User: The target is a BFN domain-containing protein from Methanomicrobiales.

Target sequence: MELVTCQVQGVYFASSEFGVAPVVLLETPEHLYIPIFIGIYEAISINNALNGPRSARPMTHDLFADTLQQLGATIREVTIDTLEDGVYYATISLDFGSGDLSIDCRPSDGIALAVRLQSPVLVDDMLLKDAAVPSDMLPEMRDIDAGFG

Starting antibody Fv, with heavy (HC) and light (LC) chains each numbered sequentially: VH: EVQLVESGGALVQPGRSLRLSCAASGFTSDYNIFHWVRQAPGKGLEWVSGIDDLVNETGYADSVKGRFTISRDNAKNSLYLQVNSLRAEDTALYYCVKDTVENDPGGADIDYMDYWGQGTLVTVSS VL: DIVMTQFPLSLPVTPGEPASISCRSSQSLLNMQGNRVLDWYLQKPGQSPQLLIYLVSNRLSGVPDRFSGSGSGTDFTLKISRVEAEDVGVYYCMQSLKGYTFGQGTRLEIK

Predicted complex (target, then binder):
Amino acid sequence: MELVTCQVQGVYFASSEFGVAPVVLLETPEHLYIPIFIGIYEAISINNALNGPRSARPMTHDLFADTLQQLGATIREVTIDTLEDGVYYATISLDFGSGDLSIDCRPSDGIALAVRLQSPVLVDDMLLKDAAVPSDMLPEMRDIDAGFG
Amino acid sequence: EVQLVESGGALVQPGRSLRLSCAASGFTSDYNIFHWVRQAPGKGLEWVSGIDDLVNETGYADSVKGRFTISRDNAKNSLYLQVNSLRAEDTALYYCVKDTVENDPGGADIDYMDYWGQGTLVTVSS
Amino acid sequence: DIVMTQFPLSLPVTPGEPASISCRSSQSLLNMQGNRVLDWYLQKPGQSPQLLIYLVSNRLSGVPDRFSGSGSGTDFTLKISRVEAEDVGVYYCMQSLKGYTFGQGTRLEIK
């Protein structure tokens, strides 16, 4: 299994018609893109972490990241490594200094934490070969921030 | 429990305007998708318009674009449809509809139209 | 635009017998998430439509298990294993891939 480090490019709605479909877009070093469908709350969470808006209340991912930091744990990496029945799965690799844990998660939760903790996001090369496309092959997408006044 | 109660339907002449209202209550989510679906007498169902109340995105059927405007007033738990330049073919029972939104195992949203009001009748006749 | 075609348009059924309603889309309803976005509704006489089945085969809670949905490609089927009197009404399929489009309806009647 070969892993490719990808950048979390942004969060979008991947539809040209009504009926939102939130997407986090990952970018390879070769400027190919893989859209990963996520829930709206997780999309807002990732967008806030990328673009820096501060809430009056901590969100769940903020609390989770703060808790990991206070416990002295770090995320070594988040890996998107499995596609089953059209659904992507991810793994968080935690490092405690004295031990390691691998935790299965949704890609949205893994990415939300990775952006906050500045941890790398990796994708299995075989998944990228199947799903990554040049930018002009992406479906119509709207910036999620365009819907927030 | 979710309740949707429509009002504002009336008998009007062509070219006139109405505002349809839907009182929407009984849901706990702050992410809701609402629609208007209409049914002409003796005919089938036609989607008219939708709104995502979290991000305030709207959509319209081609037959009503430019004439109808959907909106939400979250403070009043109300959904509106402003229907302008009414035509005879707009005669219908107008339903207020709400989706349920769920996550699939991978965390992506799926949704379906499972809550329907009783409808409000708009009749456009000269 | 996606055209949804139902057949038959009228379906007289003897109580206790099975019924089958077909819906055909003008193009695939597979979305980018891997779901086939085809739902089934029943409108009983004098009532608002009610959802029966979403995403081809998922029965909404409270819908009797005599209702089942299936489909592949562009062809979808709603089956009722044993029709009861309360099943009378008009059945609609709906696509939600590109906007929202209902089929023209299938009127199920007891003969």

Model: All structures and outcomes here are a model's predictions, plausible but unverified by measurement.

User: The first trial is HC Ala108 to Leu. The alanine, in CDR-H3, sits against target Phe37 and Ile38. How would this change engagement?

Model: It weakens predicted engagement, so the parent sequence stays. The variant has no reliable pose, possibly because leucine overfills a space suited to a methyl group.

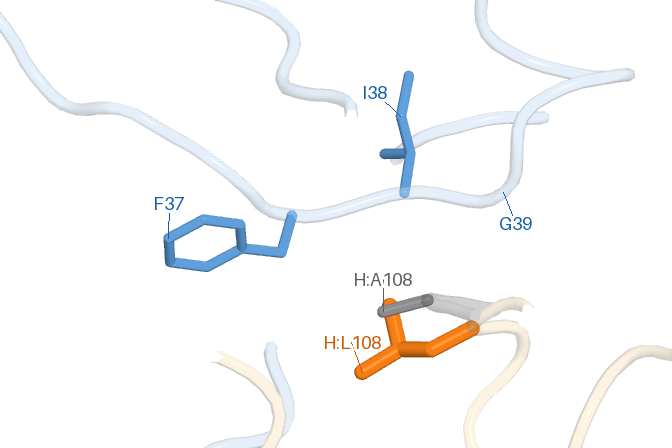
HC Ala108 to Leu near target Phe37, Ile38 and Gly39, with the old side chain gray, the new orange and the target blue. Dashes in these pictures mark polar contacts in a single prediction; a bond that most other predictions lack is treated as absent in the text.

User: HC Asp52, in CDR-H2, touches target Phe18. Does Asp52 to Arg retain, exceed or fall short of the parent's binding?

Model: It is predicted to exceed it and becomes the parent sequence. Arginine contacts target Phe18, Gly19 and Val20, though HC Leu54 leaves target Ile40. The longer side chain probably covers this loop better.

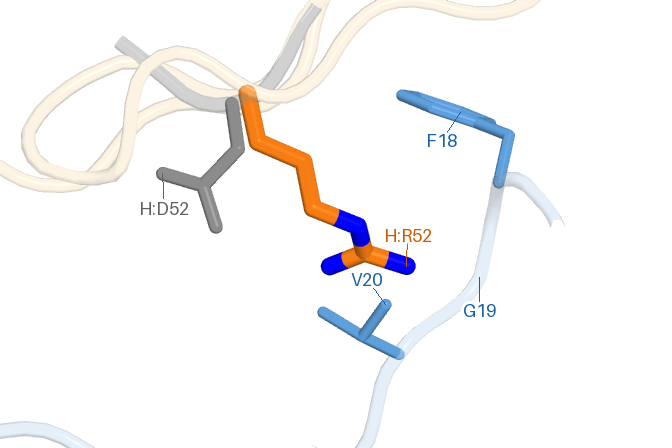
HC Asp52 to Arg with target Phe18, Gly19 and Val20.

User: HC Ile51 only grazes target Phe18. Would Ile51 to Thr bind better or worse?

Model: About the same, by prediction, and the parent is kept. Threonine also just brushes Phe18, suggesting this side chain contributes little directly.

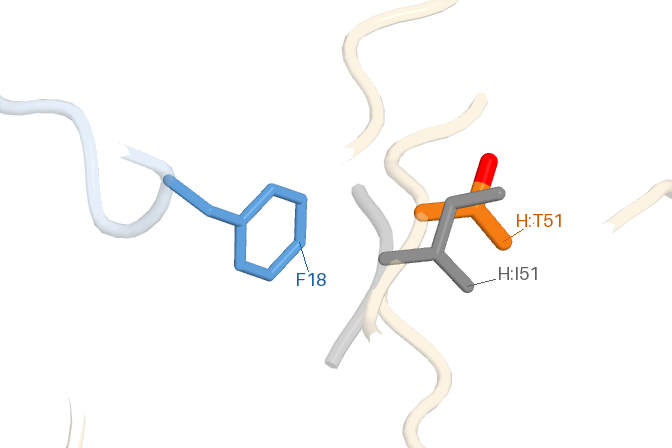
HC Ile51 to Thr beside target Phe18.

User: Are HC Asp111 to Thr and LC Leu97 to Arg worth adopting together? Both sit in CDR3 loops, without lasting target contact.

Model: Yes, predicted binding improves, and both join the parent. Neither new residue steadily touches the target, but HC Arg52 gains a hydrogen bond to the target's Val20 backbone, and HC Leu54 meets target Tyr41. The effect may be indirect, and neither mutation can be credited alone.

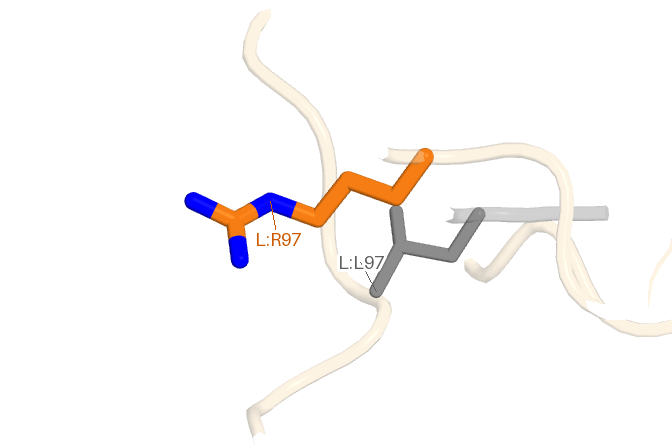
LC Leu97 to Arg, with no target residue near enough to draw.

User: Rate HC Ile51 to Leu with HC Arg52 to Pro. Ile51 skims target Phe18, while Arg52 lies against target Phe13, Phe18 and Gly19 and bonds to the Val20 backbone.

Model: The pair hurts predicted binding badly and is dropped. No dependable pose emerges. Proline cannot supply arginine's reach or hydrogen bond, making it the likelier cause, though it isn't tested alone.

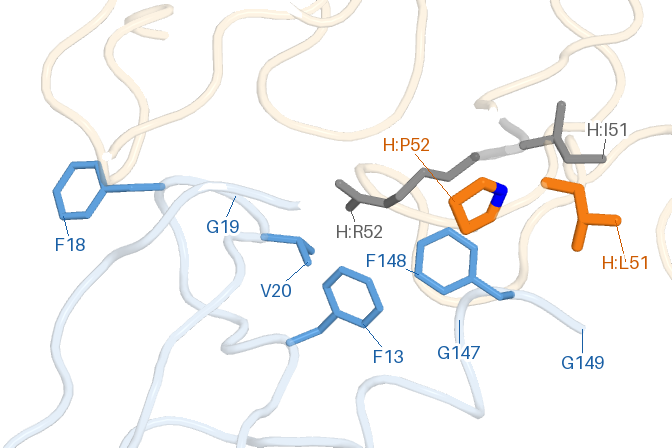
HC Arg52 to Pro and Ile51 to Leu near target Phe13, Phe18, Gly19 and Val20.

User: HC Tyr31 rests on target Ile40 and Tyr41, with a backbone hydrogen bond to the latter. LC Gln33 touches target Phe37. Is HC Tyr31 to Leu with LC Gln33 to Asp an improvement or a regression?

Model: A predicted regression, so neither stays. Both keep their packing partners, but the bond to Tyr41 disappears. HC Glu57 gains a hydrogen bond to the target's Gly19 backbone, while HC Asp109 sits close to the similarly charged target Glu42. The lost bond and that repulsion may outweigh the gain.

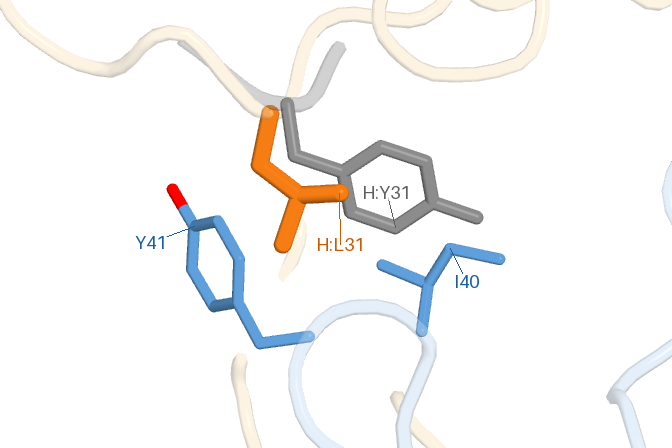
HC Tyr31 to Leu against target Ile40 and Tyr41.

User: HC Asn56 lightly touches target Gly147 and Phe148, and HC Thr58 grazes target Phe18. What would Asn56 to Thr with Thr58 to Asn do to engagement?

Model: They weaken it greatly in the model, and the parent stands. The variant cannot be placed with confidence. Such faint contacts don't explain the loss; the shape of CDR-H2 may be involved.

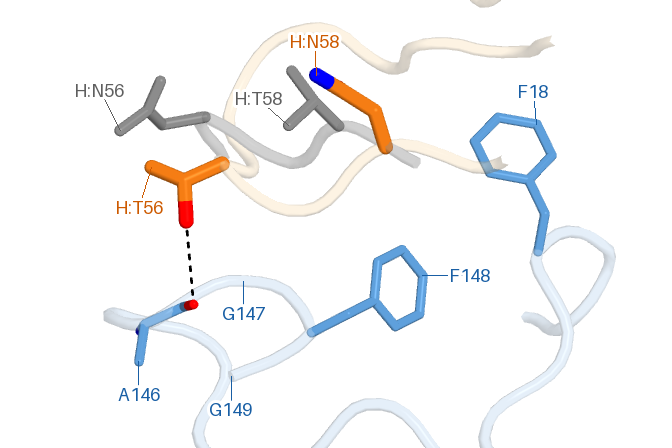
HC Asn56 to Thr and Thr58 to Asn near target Phe18, Gly147 and Phe148.

User: HC Asp104, in CDR-H3, just reaches target Val87. Does Asp104 to Val match the parent's binding?

Model: It is predicted to fall far short and is discarded. There is no trustworthy pose. Although valine seems a natural partner for Val87, the aspartate may matter more for loop shape or contact with water.

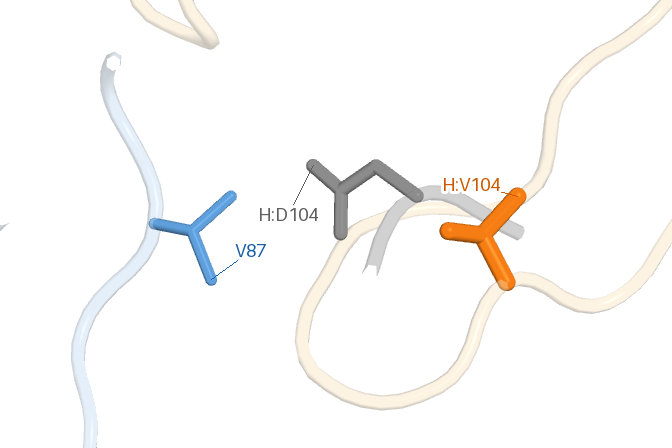
HC Asp104 to Val beside target Val87.

User: HC Asn103 brushes target Gly39. HC Asp109 lies on Gly39 and hydrogen-bonds to the target's Ile40 backbone. Would Asn103 to Gln with Asp109 to Asn bind better or worse?

Model: Better, by prediction, and both enter the parent sequence. Gln103 hydrogen-bonds to target Glu42 and Arg106, while Asn109 preserves the aspartate's contacts. Glutamine's extra length and the removal of a negative charge near Glu42 could both contribute.

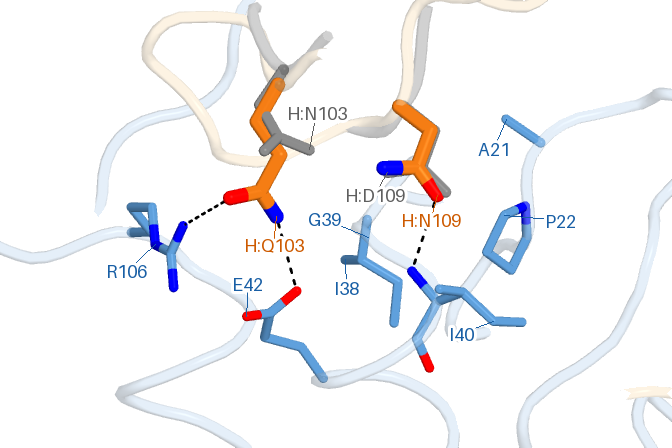
HC Asp109 to Asn and Asn103 to Gln with target Gly39, Ile40, Glu42 and Arg106.

User: Would HC Asn109 to Tyr be worth keeping? The asparagine touches target Gly39 and bonds to the Ile40 backbone.

Model: No, predicted binding declines sharply. Tyrosine keeps those interactions and adds packing on target Pro22 and Ile40. HC Leu54, Asp104 and Pro105 gain contacts too, but HC Ala108 loses target Ile38. The contacts don't readily explain the decline; the bulky ring may disturb how CDR-H3 sits.

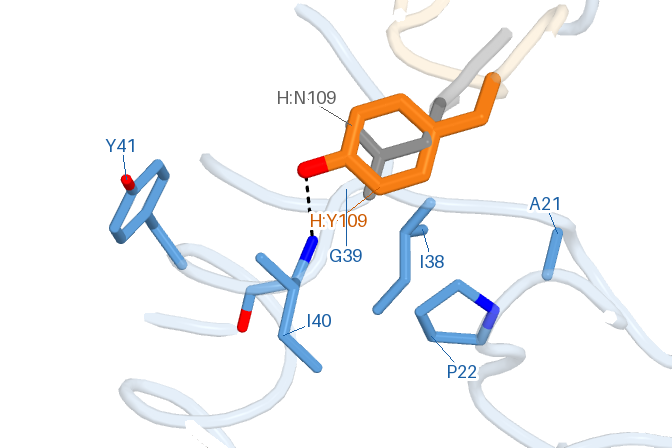
HC Asn109 to Tyr near target Pro22, Ile38, Gly39 and Ile40.

User: HC Leu54 nestles against target Tyr41 and Ile44, and HC Ala108 against target Phe37 and Ile38. Does Leu54 to Val with Ala108 to Pro help, hurt or do neither?

Model: It hurts severely in the prediction, so the parent remains. The pose is uncertain. Valine may be too short for the target helix, and proline may distort CDR-H3, but their effects aren't separated.

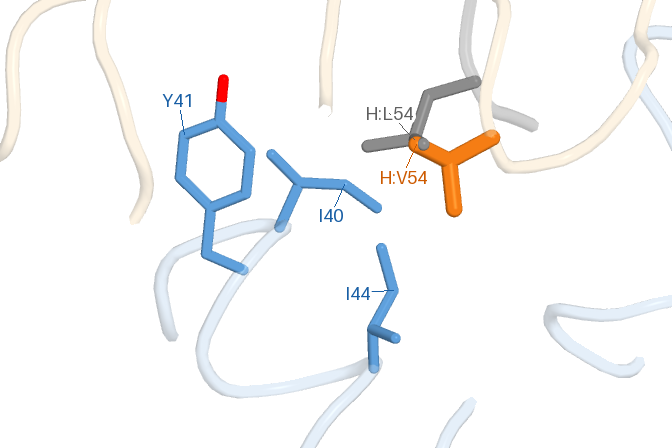
HC Leu54 to Val near target Ile40, Tyr41 and Ile44.

User: Now HC Leu54 to Val comes with HC His35 to Phe. The leucine contacts target Tyr41 and Ile44, and the histidine target Phe18. Improvement or regression?

Model: A predicted regression, and neither is kept. Phe35 still meets Phe18, but Val54 lies on target Phe13 and Phe148 instead. HC Asp30 loses its hydrogen bond to Tyr41, and HC Arg52 trades packing on Phe13 and Phe18 for target Val20. The binder appears to shift, and either mutation could be responsible.

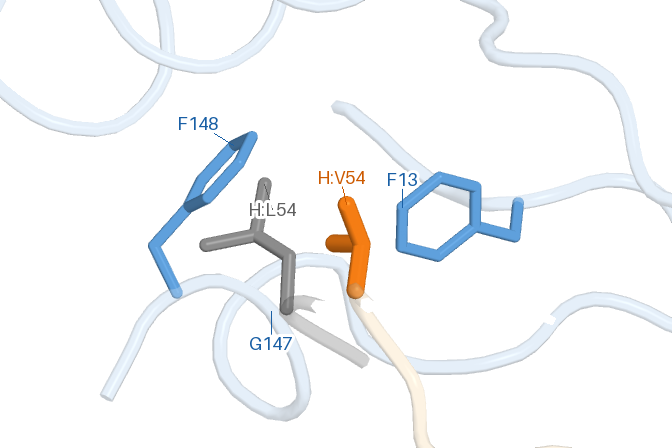
HC Leu54 to Val near target Phe13, Gly147 and Phe148, with the old binder laid onto the new pose.

User: HC Asp30, in CDR-H1, touches and hydrogen-bonds to target Tyr41 and forms a salt bridge with target Arg57. How would Asp30 to Trp affect engagement?

Model: It weakens modelled engagement and is set aside. Tryptophan leans on Arg57 but loses the salt bridge and the hold on Tyr41. This spot probably suits a small acidic group.

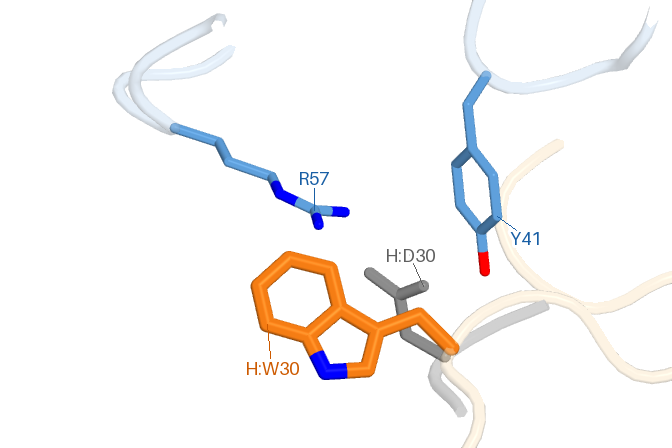
HC Asp30 to Trp with target Tyr41 and Arg57.

User: Does HC Asp104 to Ile, replacing the aspartate that grazes target Val87, exceed, retain or fall short of the parent's binding?

Model: It falls far short in the prediction and is not kept. Isoleucine makes no stable target contact. HC Val55 loses target Ile40, HC Glu57 loses target Phe18, and LC Gly99 loses its backbone hydrogen bond to target Glu17. As with valine, a branched hydrophobic residue here may reshape the loop.

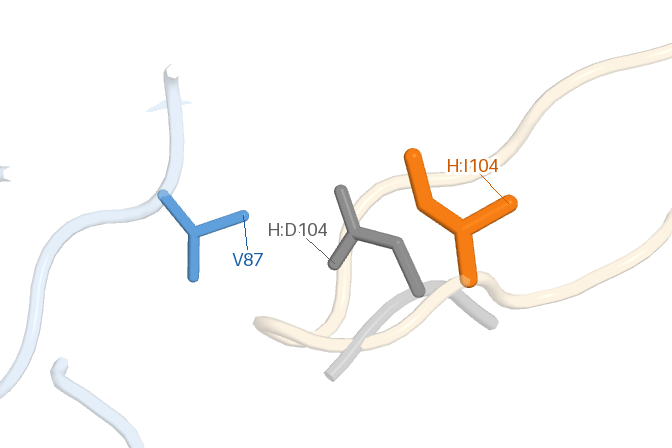
HC Asp104 to Ile beside target Val87.

User: Would HC Asp30 to Arg with HC Val55 to Ala bind better or worse? Asp30 holds target Tyr41 and Arg57, and Val55 touches target Phe13 and Ile40.

Model: Far worse, by prediction, so the parent stays. No convincing pose is found. Arginine could repel Arg57, and alanine offers less hydrophobic surface, but neither is tested alone.

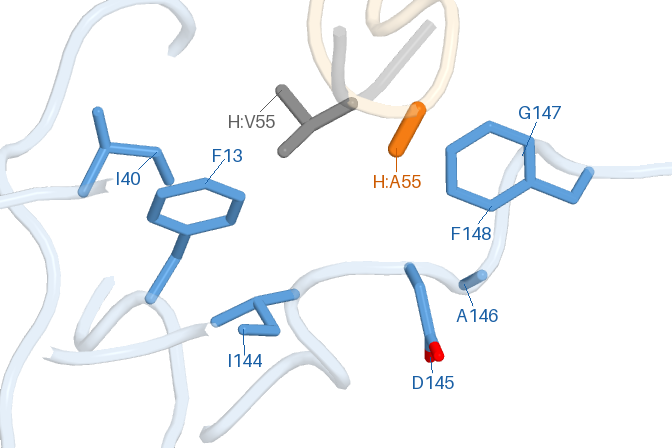
HC Val55 to Ala near target Phe13, Ile40 and Phe148, with the variant laid onto the earlier design's pose.

User: Which design is best overall?

Model: The one carrying HC Asp52 to Arg, Asn103 to Gln, Asp109 to Asn and Asp111 to Thr, plus LC Leu97 to Arg. It is predicted to bind far better than the start, with a confidently modelled interface.

Its sequence: VH: EVQLVESGGALVQPGRSLRLSCAASGFTSDYNIFHWVRQAPGKGLEWVSGIRDLVNETGYADSVKGRFTISRDNAKNSLYLQVNSLRAEDTALYYCVKDTVEQDPGGANITYMDYWGQGTLVTVSS VL: DIVMTQFPLSLPVTPGEPASISCRSSQSLLNMQGNRVLDWYLQKPGQSPQLLIYLVSNRLSGVPDRFSGSGSGTDFTLKISRVEAEDVGVYYCMQSRKGYTFGQGTRLEIK

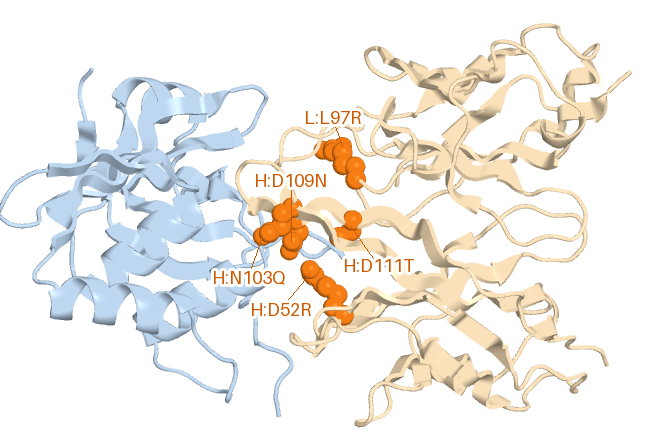
The final complex, with the target pale blue, the binder pale orange and side chains differing from the start as orange spheres.

User: What does this target want from a binder?

Model: The predictions favor covering the target's Phe13 to Val20 loop with a long hydrogen-bond donor, HC Arg52, while HC Ile33 and His35 flank Phe18. On the target helix from Ile40 to Ile44, they favor hydrophobic packing from HC Tyr31, Leu54 and Val55. Acidic HC Asp30 and Glu57 pair with target Arg57 and Arg142.

Along target Phe37 to Ile40, they favor compact residues, HC Gly107, Ala108 and Asn109, with LC Met32 and Gln33 on Phe37. A neutral amide, HC Gln103, bridges target Glu42 and Arg106.

They argue against bulk at HC 108 and 109, branched hydrophobic residues at HC 104 and losing the acid at HC 30. On evidence from paired mutations only, they also disfavor proline at HC 52 or 108 and shortening HC 54 or 55.